# Side-chain substitutions in a minibinder against a putative quinol monooxygenase

The target was a putative quinol monooxygenase from an unclassified Mesorhizobium.

Target sequence: MSTRVVDSQFPQASPWGAQGYALIVKLHAVAGMENALERLLMSVVEPTRAEPGCVFYQLNRDIVNPGIFHFYEVYKNRDAFLAHLATPYIRTLLIALQPYLAMDNEMVFLSPCGAMHA

Starting binder sequence: DITLEEALAVLKAVKELAEYALKQKNPDYGKLDRALKIVRGALEAEPDLKGLFQKLVSKVEEIKALKSEKEKKKVLKEFIKIVEEVIKKVEAKI

A model of the two together, with the target as the first chain:
């Protein structure tokens, strides 16, 4: 039986009239596993972009340190981000990626300033 | 506890890590041990997988106790075969 828990890991939406709920996720691949990590991360891009609450979702490989990846993600609101985390493919991803990571992921949560470019 | 589908994804990663370790001069075998901890609950809950999982754990312990990299890689090859067998059995259950 699951207990409902207030999820304090993820900051509340900004009170500044946020235009979305954004984040950058930095991922460090174990040496030699860079392409395997990329394939795994790429597998969730199209399903995520299809989510009703996903505004933008882009995987990027760091130019200077090619074993580092950055996701830039924008959701309509915090609830849309939490819904994204609850999907089966993200639940599986968050478990499956652990052996490929050299360290814990780093996340920066952002409130877009003003309207996003059309 | 994770599902068998989630465990399958981790087991495939374990296989890739082990295959890469065969190519390395001085592999970090601790990555295998840590990854096996992720799937322990799911695999031990299945009567036909529990013994195979225990063999996987034993093989990593054996690798870490050996002094020769050549001998470690002999055991690592055995480990990979068992991982492949576990993957097949999990795939049949899903």
């Amino acid at each position: 039986m699951s207990t409902r828990v207030v999820d304090s890991q993820f900051p509340q939406a900004s009170p500044w009239g946020a235009q979305g709920y954004a984040l950058i996720v930095k991922l460090h691949a174990v040496a030699g596993m860079e392409n395997a990590l990329e394939r795994l991360l790429m597998s969730v891009v199209e399903p995520t972009r299809a989510e009703p609450g996903c505004v933008f979702y882009q995987l990027n490989r760091d130019i200077v340190n090619p074993g580092i990846f950055h996701f830039y993600e924008v959701y309509k609101n915090r609830d849309a981000f939490l819904a994204h985390l609850a999907t089966p493919y993200i639940r599986t991803l968050l478990i499956a990626l652990q052996p490929y990571l050299a360290m814990d992921n780093e996340m920066v949560f952002l409130s877009p300033c003003g309207a996003m470019h059309a | 506890d994770i599902t068998l589908e989630e465990a399958l994804a981790v087991l495939k990663a374990v296989k890739e890590l082990a295959e890469y370790a065969l190519k390395q001069k001085n592999p970090d075998y601790g990555k295998l041990d840590r990854a096996l901890k992720i799937v322990r609950g799911a695999l031990e809950a299945e009567p036909d997988l529990k013994g195979l999982f225990q063999k996987l754990v034993s093989k990593v312990e054996e690798i870490k106790a050996l002094k020769s990299e050549k001998e470690k890689k002999k055991v690592l090859k055995e480990f990979i075969k068992i991982v492949e067998e576990v993957i097949k059995k999990v795939e049949a259950k899903i």

All structures and binding outcomes here were computed, and none was measured experimentally.

## L17A, K31F and D33T

In the starting binder, L17 on helix 1 lay against target M33 and P99. On helix 2, K31 touched target V30, while D33 had no lasting partner. Substituting L17A, K31F and D33T greatly weakened predicted binding, and the starting design was retained. The variant could not be placed reliably on the target. Shortening the leucine may have emptied a hydrophobic contact, although the other substitutions could share the blame.

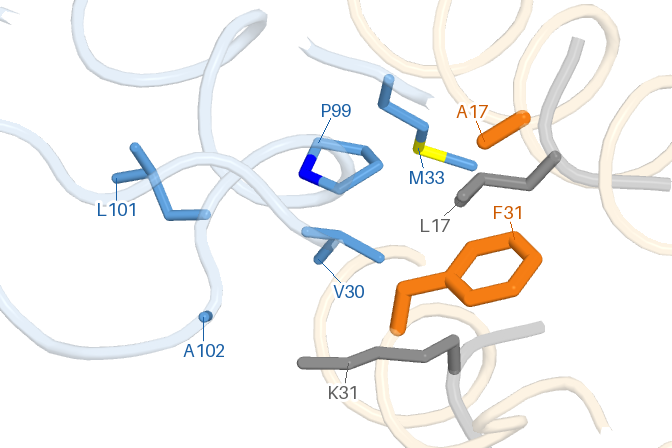
L17A and K31F near target V30, M33 and P99, with old side chains in gray, new ones in orange and target residues in blue. Only one of the repeated predictions is pictured each time, with dashes for its possible hydrogen bonds; some don't hold up in repeat predictions, and the text doesn't count them.

## E16K and L17A

This variant combined L17A with E16K, replacing a helix 1 glutamate that formed a salt bridge with target R39 and a hydrogen bond to target Y100. Its predicted affinity was far below that of the starting design, and it was dropped. No dependable binding arrangement emerged. A lysine facing an arginine would turn attraction into repulsion, plausibly compounding the loss of the leucine.

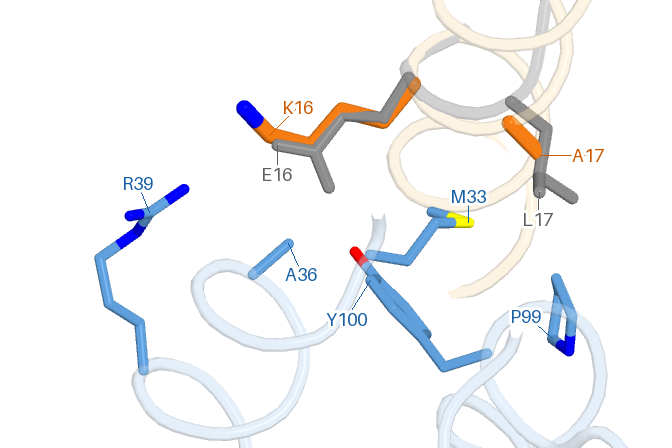
E16K and L17A beside target M33, R39, P99 and Y100.

## I2V, K12E and K31H

I2V shortened a residue near the binder's N-terminus that rested on target I95. K12E reversed a helix 1 charge that only grazed target Y100, and K31H altered the partner of target V30. In the modelled complex, this variant bound more favorably than the starting design and became the best design so far. V2 and H31 kept their predecessors' partners, E12 made no lasting contact, and binder V10 now reached target P99. A closer fit around that proline may have helped, but no one substitution could be credited.

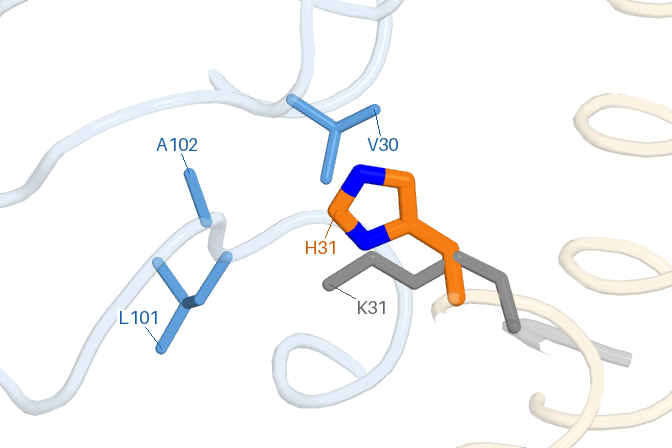
K31H near target V30, L101 and A102.

## A13L and E16M

Binder A13 sat against target P99 and Y100, while E16 touched target M33 besides bonding to R39 and Y100. Together, A13L and E16M sharply weakened predicted binding and were discarded. The variant's position on the target was uncertain. Leucine probably needed more room than the alanine site offered, and methionine could not reproduce the glutamate's polar bonds.

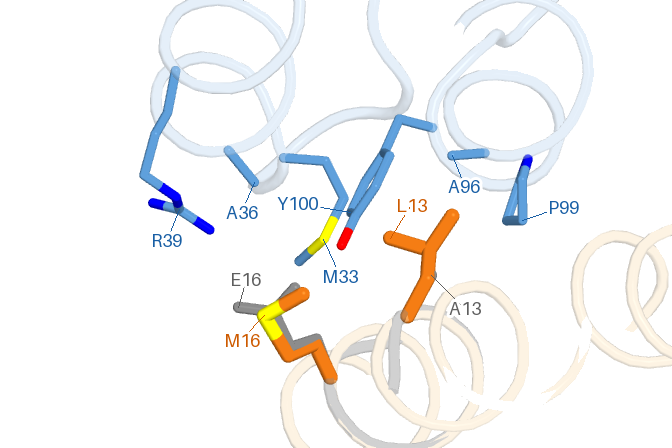
A13L and E16M near target R39, P99 and Y100, with the variant laid onto the earlier design's pose.

## E6Q and G41K

E6Q neutralized a helix 1 residue lying against target I95, and G41K added a side chain at a helix 2 position with no regular target contact. Computed affinity was about the same as for the best design so far, which stayed in place. Q6 touched target T92 as well as I95, and K41 remained unengaged. The negative charge at position 6 therefore seemed dispensable.

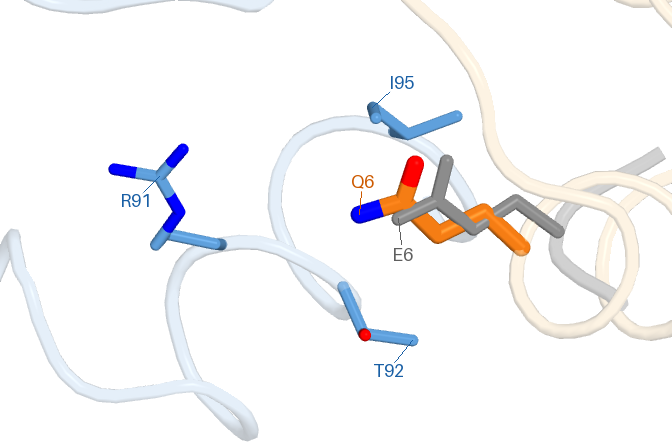
E6Q beside target R91, T92 and I95.

## E16Q and L17Q

E16Q removed the charge paired with target R39, and L17Q put an amide in place of the leucine, which now lay among target V30, M33 and P99. In simulations, the variant bound far less favorably than the best design so far and was set aside. Q16 had no steady partner. Q17 instead touched target A36 and Y100 and hydrogen-bonded to R39 and the A36 backbone. These new bonds apparently could not repay the loss of the original nonpolar and ionic contacts.

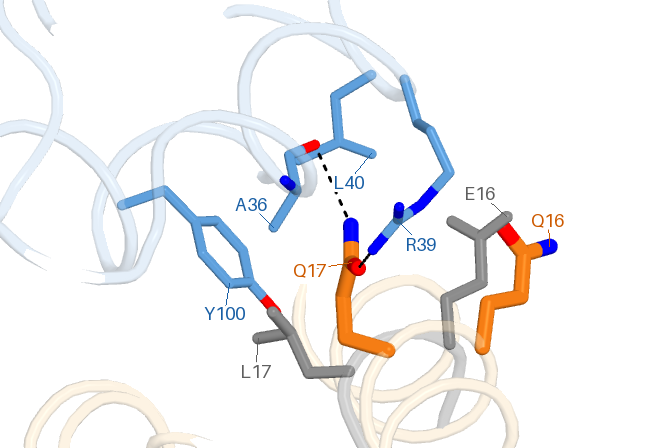
L17Q and E16Q near target A36, R39 and Y100, with the old binder laid onto the new pose.

## A13R and L17Y

A13R and L17Y enlarged two binder residues that met target P99 from successive turns of helix 1. The pair greatly weakened predicted binding and was not kept. With no trustworthy model of the complex, the cause remained an inference: a long arginine and a broad tyrosine would probably hold the helix away from the proline.

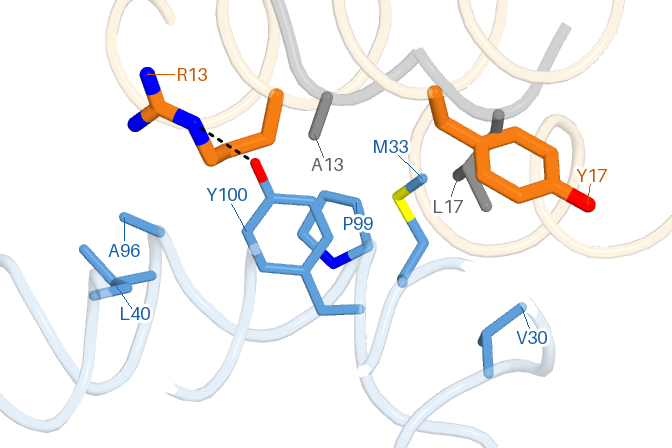
A13R and L17Y near target M33, P99 and Y100.

## Y20N and H31F

Binder Y20, on helix 1, covered the target loop of A31, G32 and M33, and binder H31 touched the adjacent V30. With Y20N and H31F, predicted affinity was lower than for the best design so far, so neither was retained. N20 still touched G32 and M33 and hydrogen-bonded to the backbone of target A31, but F31 left V30 and only brushed target P99. Binder L17 gained target Y100, while binder V10 and I38 lost P99. The smaller cover over the loop and the looser hold on the proline may both have mattered.

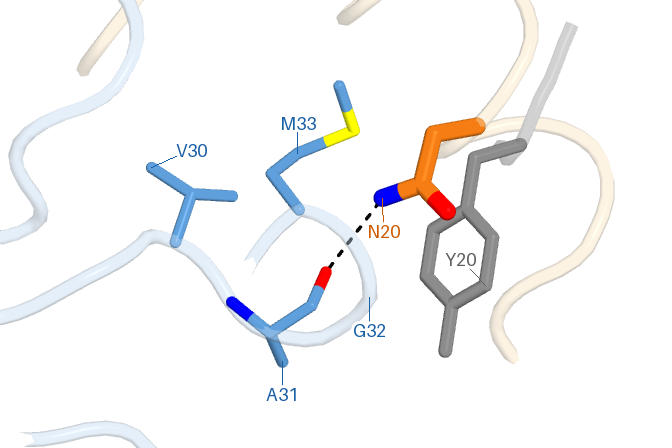
Y20N beside target V30, A31, G32 and M33.

## V2E and L17V

V2E placed a charge at the contact with target I95, and L17V shortened the side chain among target V30, M33 and P99. The modelled variant bound far less favorably than the best design so far and was rejected. E2 still touched I95. V17 kept M33 and P99 but exchanged V30 for Y100, and binder I38 lost P99. Hydrophobicity alone may have been insufficient at position 17, though a carboxylate against I95 could also have been costly.

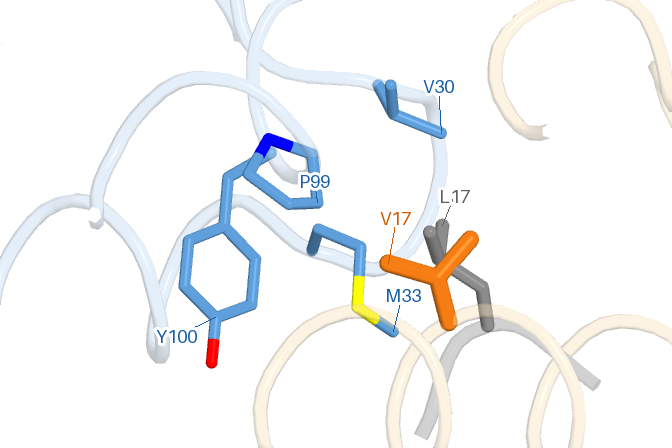
L17V among target V30, M33, P99 and Y100.

## E16W and H31Y

E16W and H31Y introduced large aromatic groups at the binder's contacts with target R39 and Y100 and with target V30, respectively. They markedly weakened predicted binding and were abandoned. No reliable complex was obtained. Tryptophan could not form the salt bridge, and either ring might have crowded the interface.

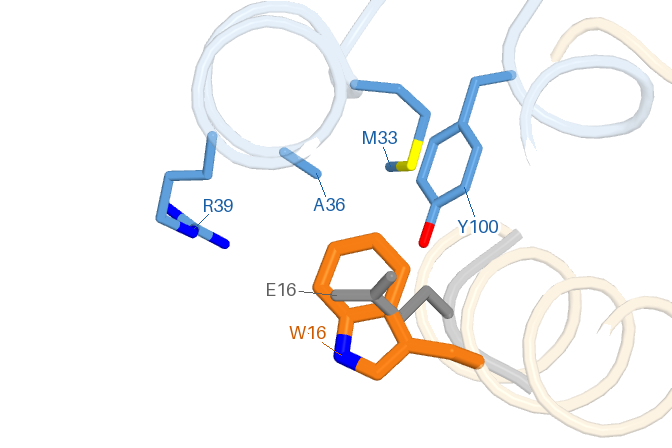
E16W near target M33, A36, R39 and Y100.

## E6Q, A13V and H31R

This variant carried E6Q beside target I95, A13V against target P99 and Y100, and H31R beside target V30. Its computed affinity fell far below that of the best design so far, which was kept. Its placement on the target was unresolved. Since E6Q had been tolerated earlier, suspicion fell on the other substitutions. Even valine may have been too bulky at position 13, although the arginine's effect could not be separated.

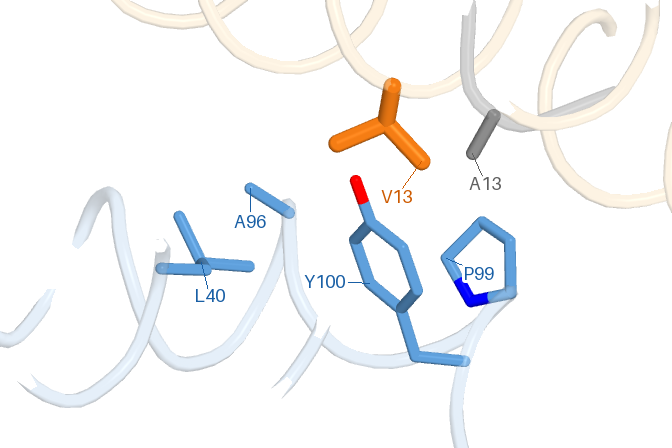
A13V near target A96, P99 and Y100.

## E16P and L17A

E16P removed the group bonded to target R39 and Y100, while L17A trimmed the contact with target V30, M33 and P99. In simulations, the variant bound much less favorably than the best design so far and went no further. The binder shifted, leaving P16 just within reach of R39 and A17 against Y100. Binder A13 gained a backbone hydrogen bond to Y100, but both it and V10 lost P99, and Y20 lost target A31. Proline, which cannot donate a backbone hydrogen bond, may also have distorted helix 1.

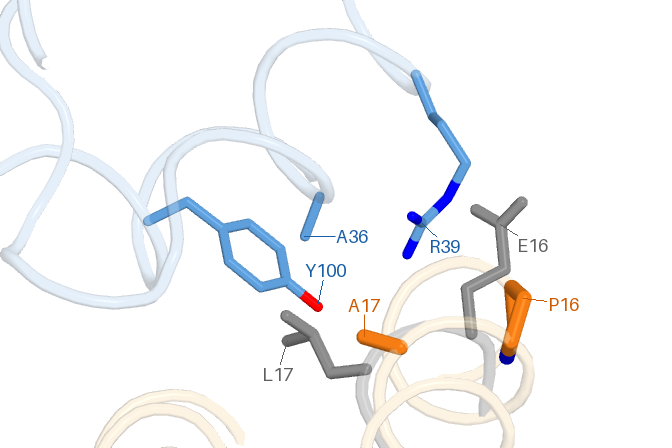
L17A and E16P near target A36, R39 and Y100, with the old binder laid onto the new pose.

## V2L and I38V

V2L lengthened the partner of target I95, and I38V removed a methyl group from the helix 2 residue resting on target Q98 and P99. The substitutions greatly weakened predicted binding and were not adopted. L2 kept I95, but V38 merely grazed Q98. Binder V10 lost P99 and Y20 lost target A31, despite a new salt bridge between binder E6 and target R91. The isoleucine's reach probably helped seat the binder, though V2L may have contributed to the decline.

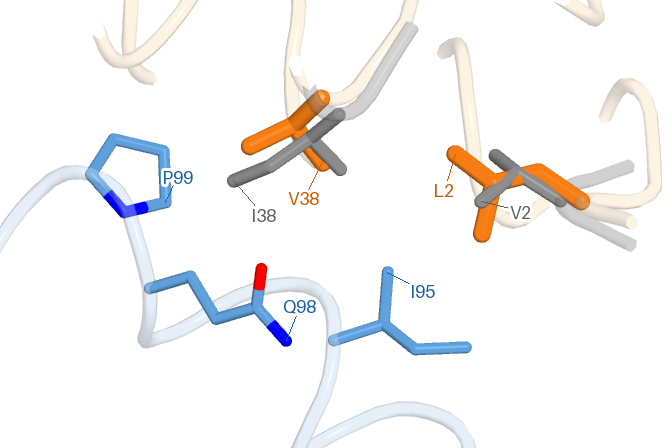
I38V and V2L near target I95, Q98 and P99.

## E16N, Y20W and A35S

E16N shortened and neutralized the partner of target R39 and Y100, Y20W enlarged the ring over target A31 to M33, and A35S added a hydroxyl on helix 2 against target P99. Predicted affinity roughly matched that of the best design so far, which was not replaced. N16 kept only the hydrogen bond to Y100, W20 covered G32 and M33, and S35 stayed against P99. Binder A9 gained target A96. The salt bridge was thus not essential in this combination, perhaps because the Y100 bond survived or other contacts compensated.

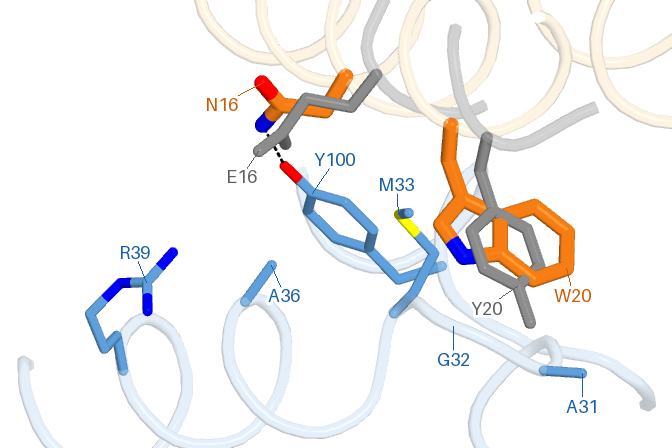
Y20W and E16N near target G32, M33, R39 and Y100.

## N26K and V39I

N26K lay in a binder loop and V39I in helix 2, and neither original residue touched the target consistently. In the modelled complex, the variant bound more favorably than the best design so far and took its place. The new residues also stayed clear of the target, while binder A9 gained target A96. That contact had just appeared without a net benefit, so the contacts did not explain the improvement. An effect on the binder's own packing or charge was possible.

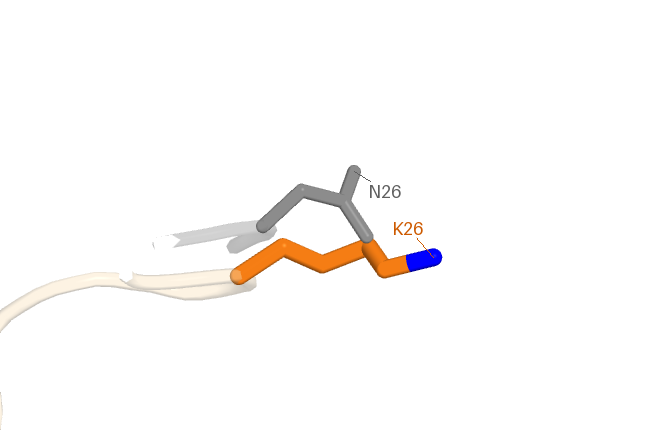
N26K, with no target residue close enough to be drawn.

## E6Q and A9L

In the updated design, binder E6 formed a salt bridge with target R4 and touched I95, while A9 on helix 1 met target A96. Substituting E6Q and A9L strengthened predicted binding, and both were carried forward. Q6 gave up the salt bridge but hydrogen-bonded to target T92 and lay against T92 and I95. L9 kept A96, and binder V10 lost I95. Leucine plausibly buried more surface against the small alanine. The earlier neutral result with E6Q pointed toward A9L, but did not isolate it.

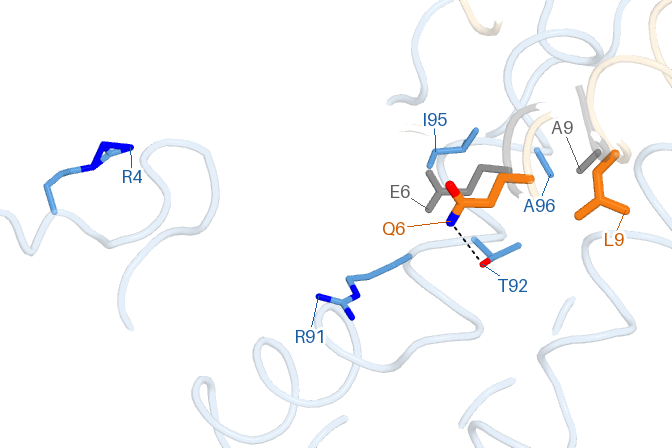
E6Q and A9L near target R4, T92, I95 and A96.

## E16P and L17A with Q6 and L9

E16P and L17A were applied to the new background, where E16 bonded to target R39 and Y100 and L17 touched target M33 and P99. Computed affinity was far lower than for the best design so far, and the variant was discarded. P16 only skimmed M33, and A17 kept M33 alone. Binder V10 gained target I95 and V14 gained P99, but Y20 lost M33 and I38 lost P99. Improvements elsewhere apparently could not offset these central losses.

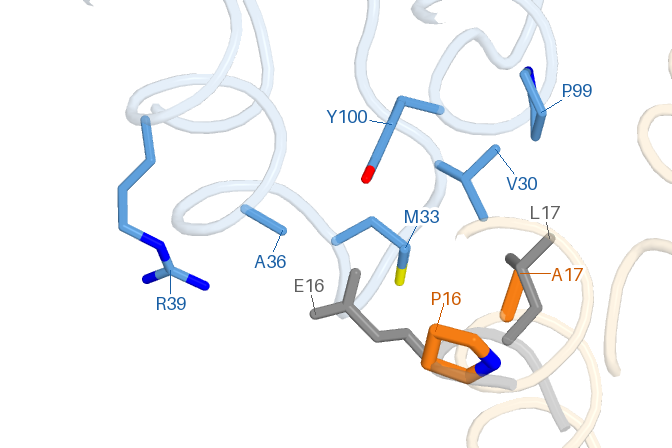
E16P and L17A near target M33, R39, P99 and Y100.

## L9F and E16F

L9F enlarged the partner of target A96, and E16F replaced the glutamate that engaged target M33, R39 and Y100. In simulations, the variant bound far less favorably than the best design so far and was not kept. F9 touched target T92 as well as A96, whereas F16 retained only M33. Losing both the salt bridge and the hydrogen bond was the likelier cause, although crowding by F9 was not excluded.

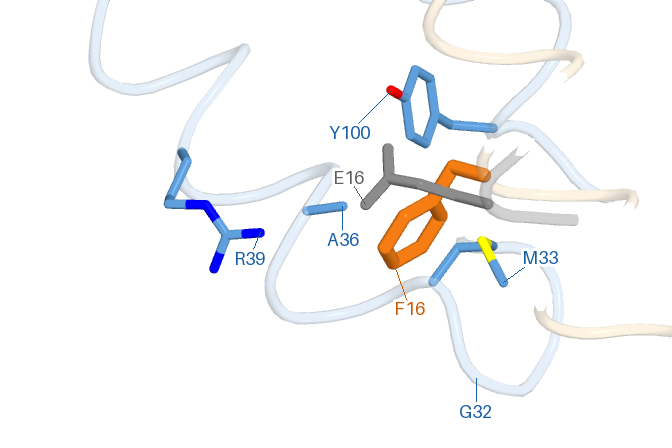
E16F beside target M33, R39 and Y100.

## The final design and what the target favors

The best design overall carried I2V, E6Q, A9L, K12E, N26K, K31H and V39I. It was predicted to bind far better than the starting design, with a confidently modelled interface.

Final binder sequence: DVTLEQALLVLEAVKELAEYALKQKKPDYGHLDRALKIIRGALEAEPDLKGLFQKLVSKVEEIKALKSEKEKKKVLKEFIKIVEEVIKKVEAKI

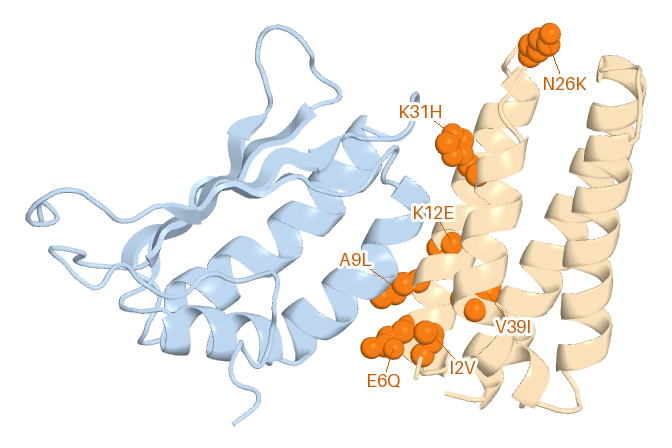
The whole final complex, with the target in pale blue, the binder in pale orange and side chains that differ from the start as orange spheres.

The predictions favored a close, largely nonpolar fit around target P99, supplied by binder V10, A13, L17, A35 and I38. They favored a very small side chain at 13, leucine at 17 to span target M33 and P99, and isoleucine at 38. Position 35 tolerated serine. Position 16 suited a polar group able to bond to target Y100, with glutamate also pairing with target R39.

Toward the edges, the preferred designs had an aromatic residue at 20 over the target's A31 to M33 loop and histidine at 31 against target V30. Binder V2, Q6 and L9 covered the target helix bearing T92, I95 and A96.

Because substitutions always came in groups, these preferences remained inferences. The predictions argued against enlarging position 13, replacing L17, shortening I38, putting a large aromatic at 31, or placing a positive or hydrophobic residue or a proline at 16.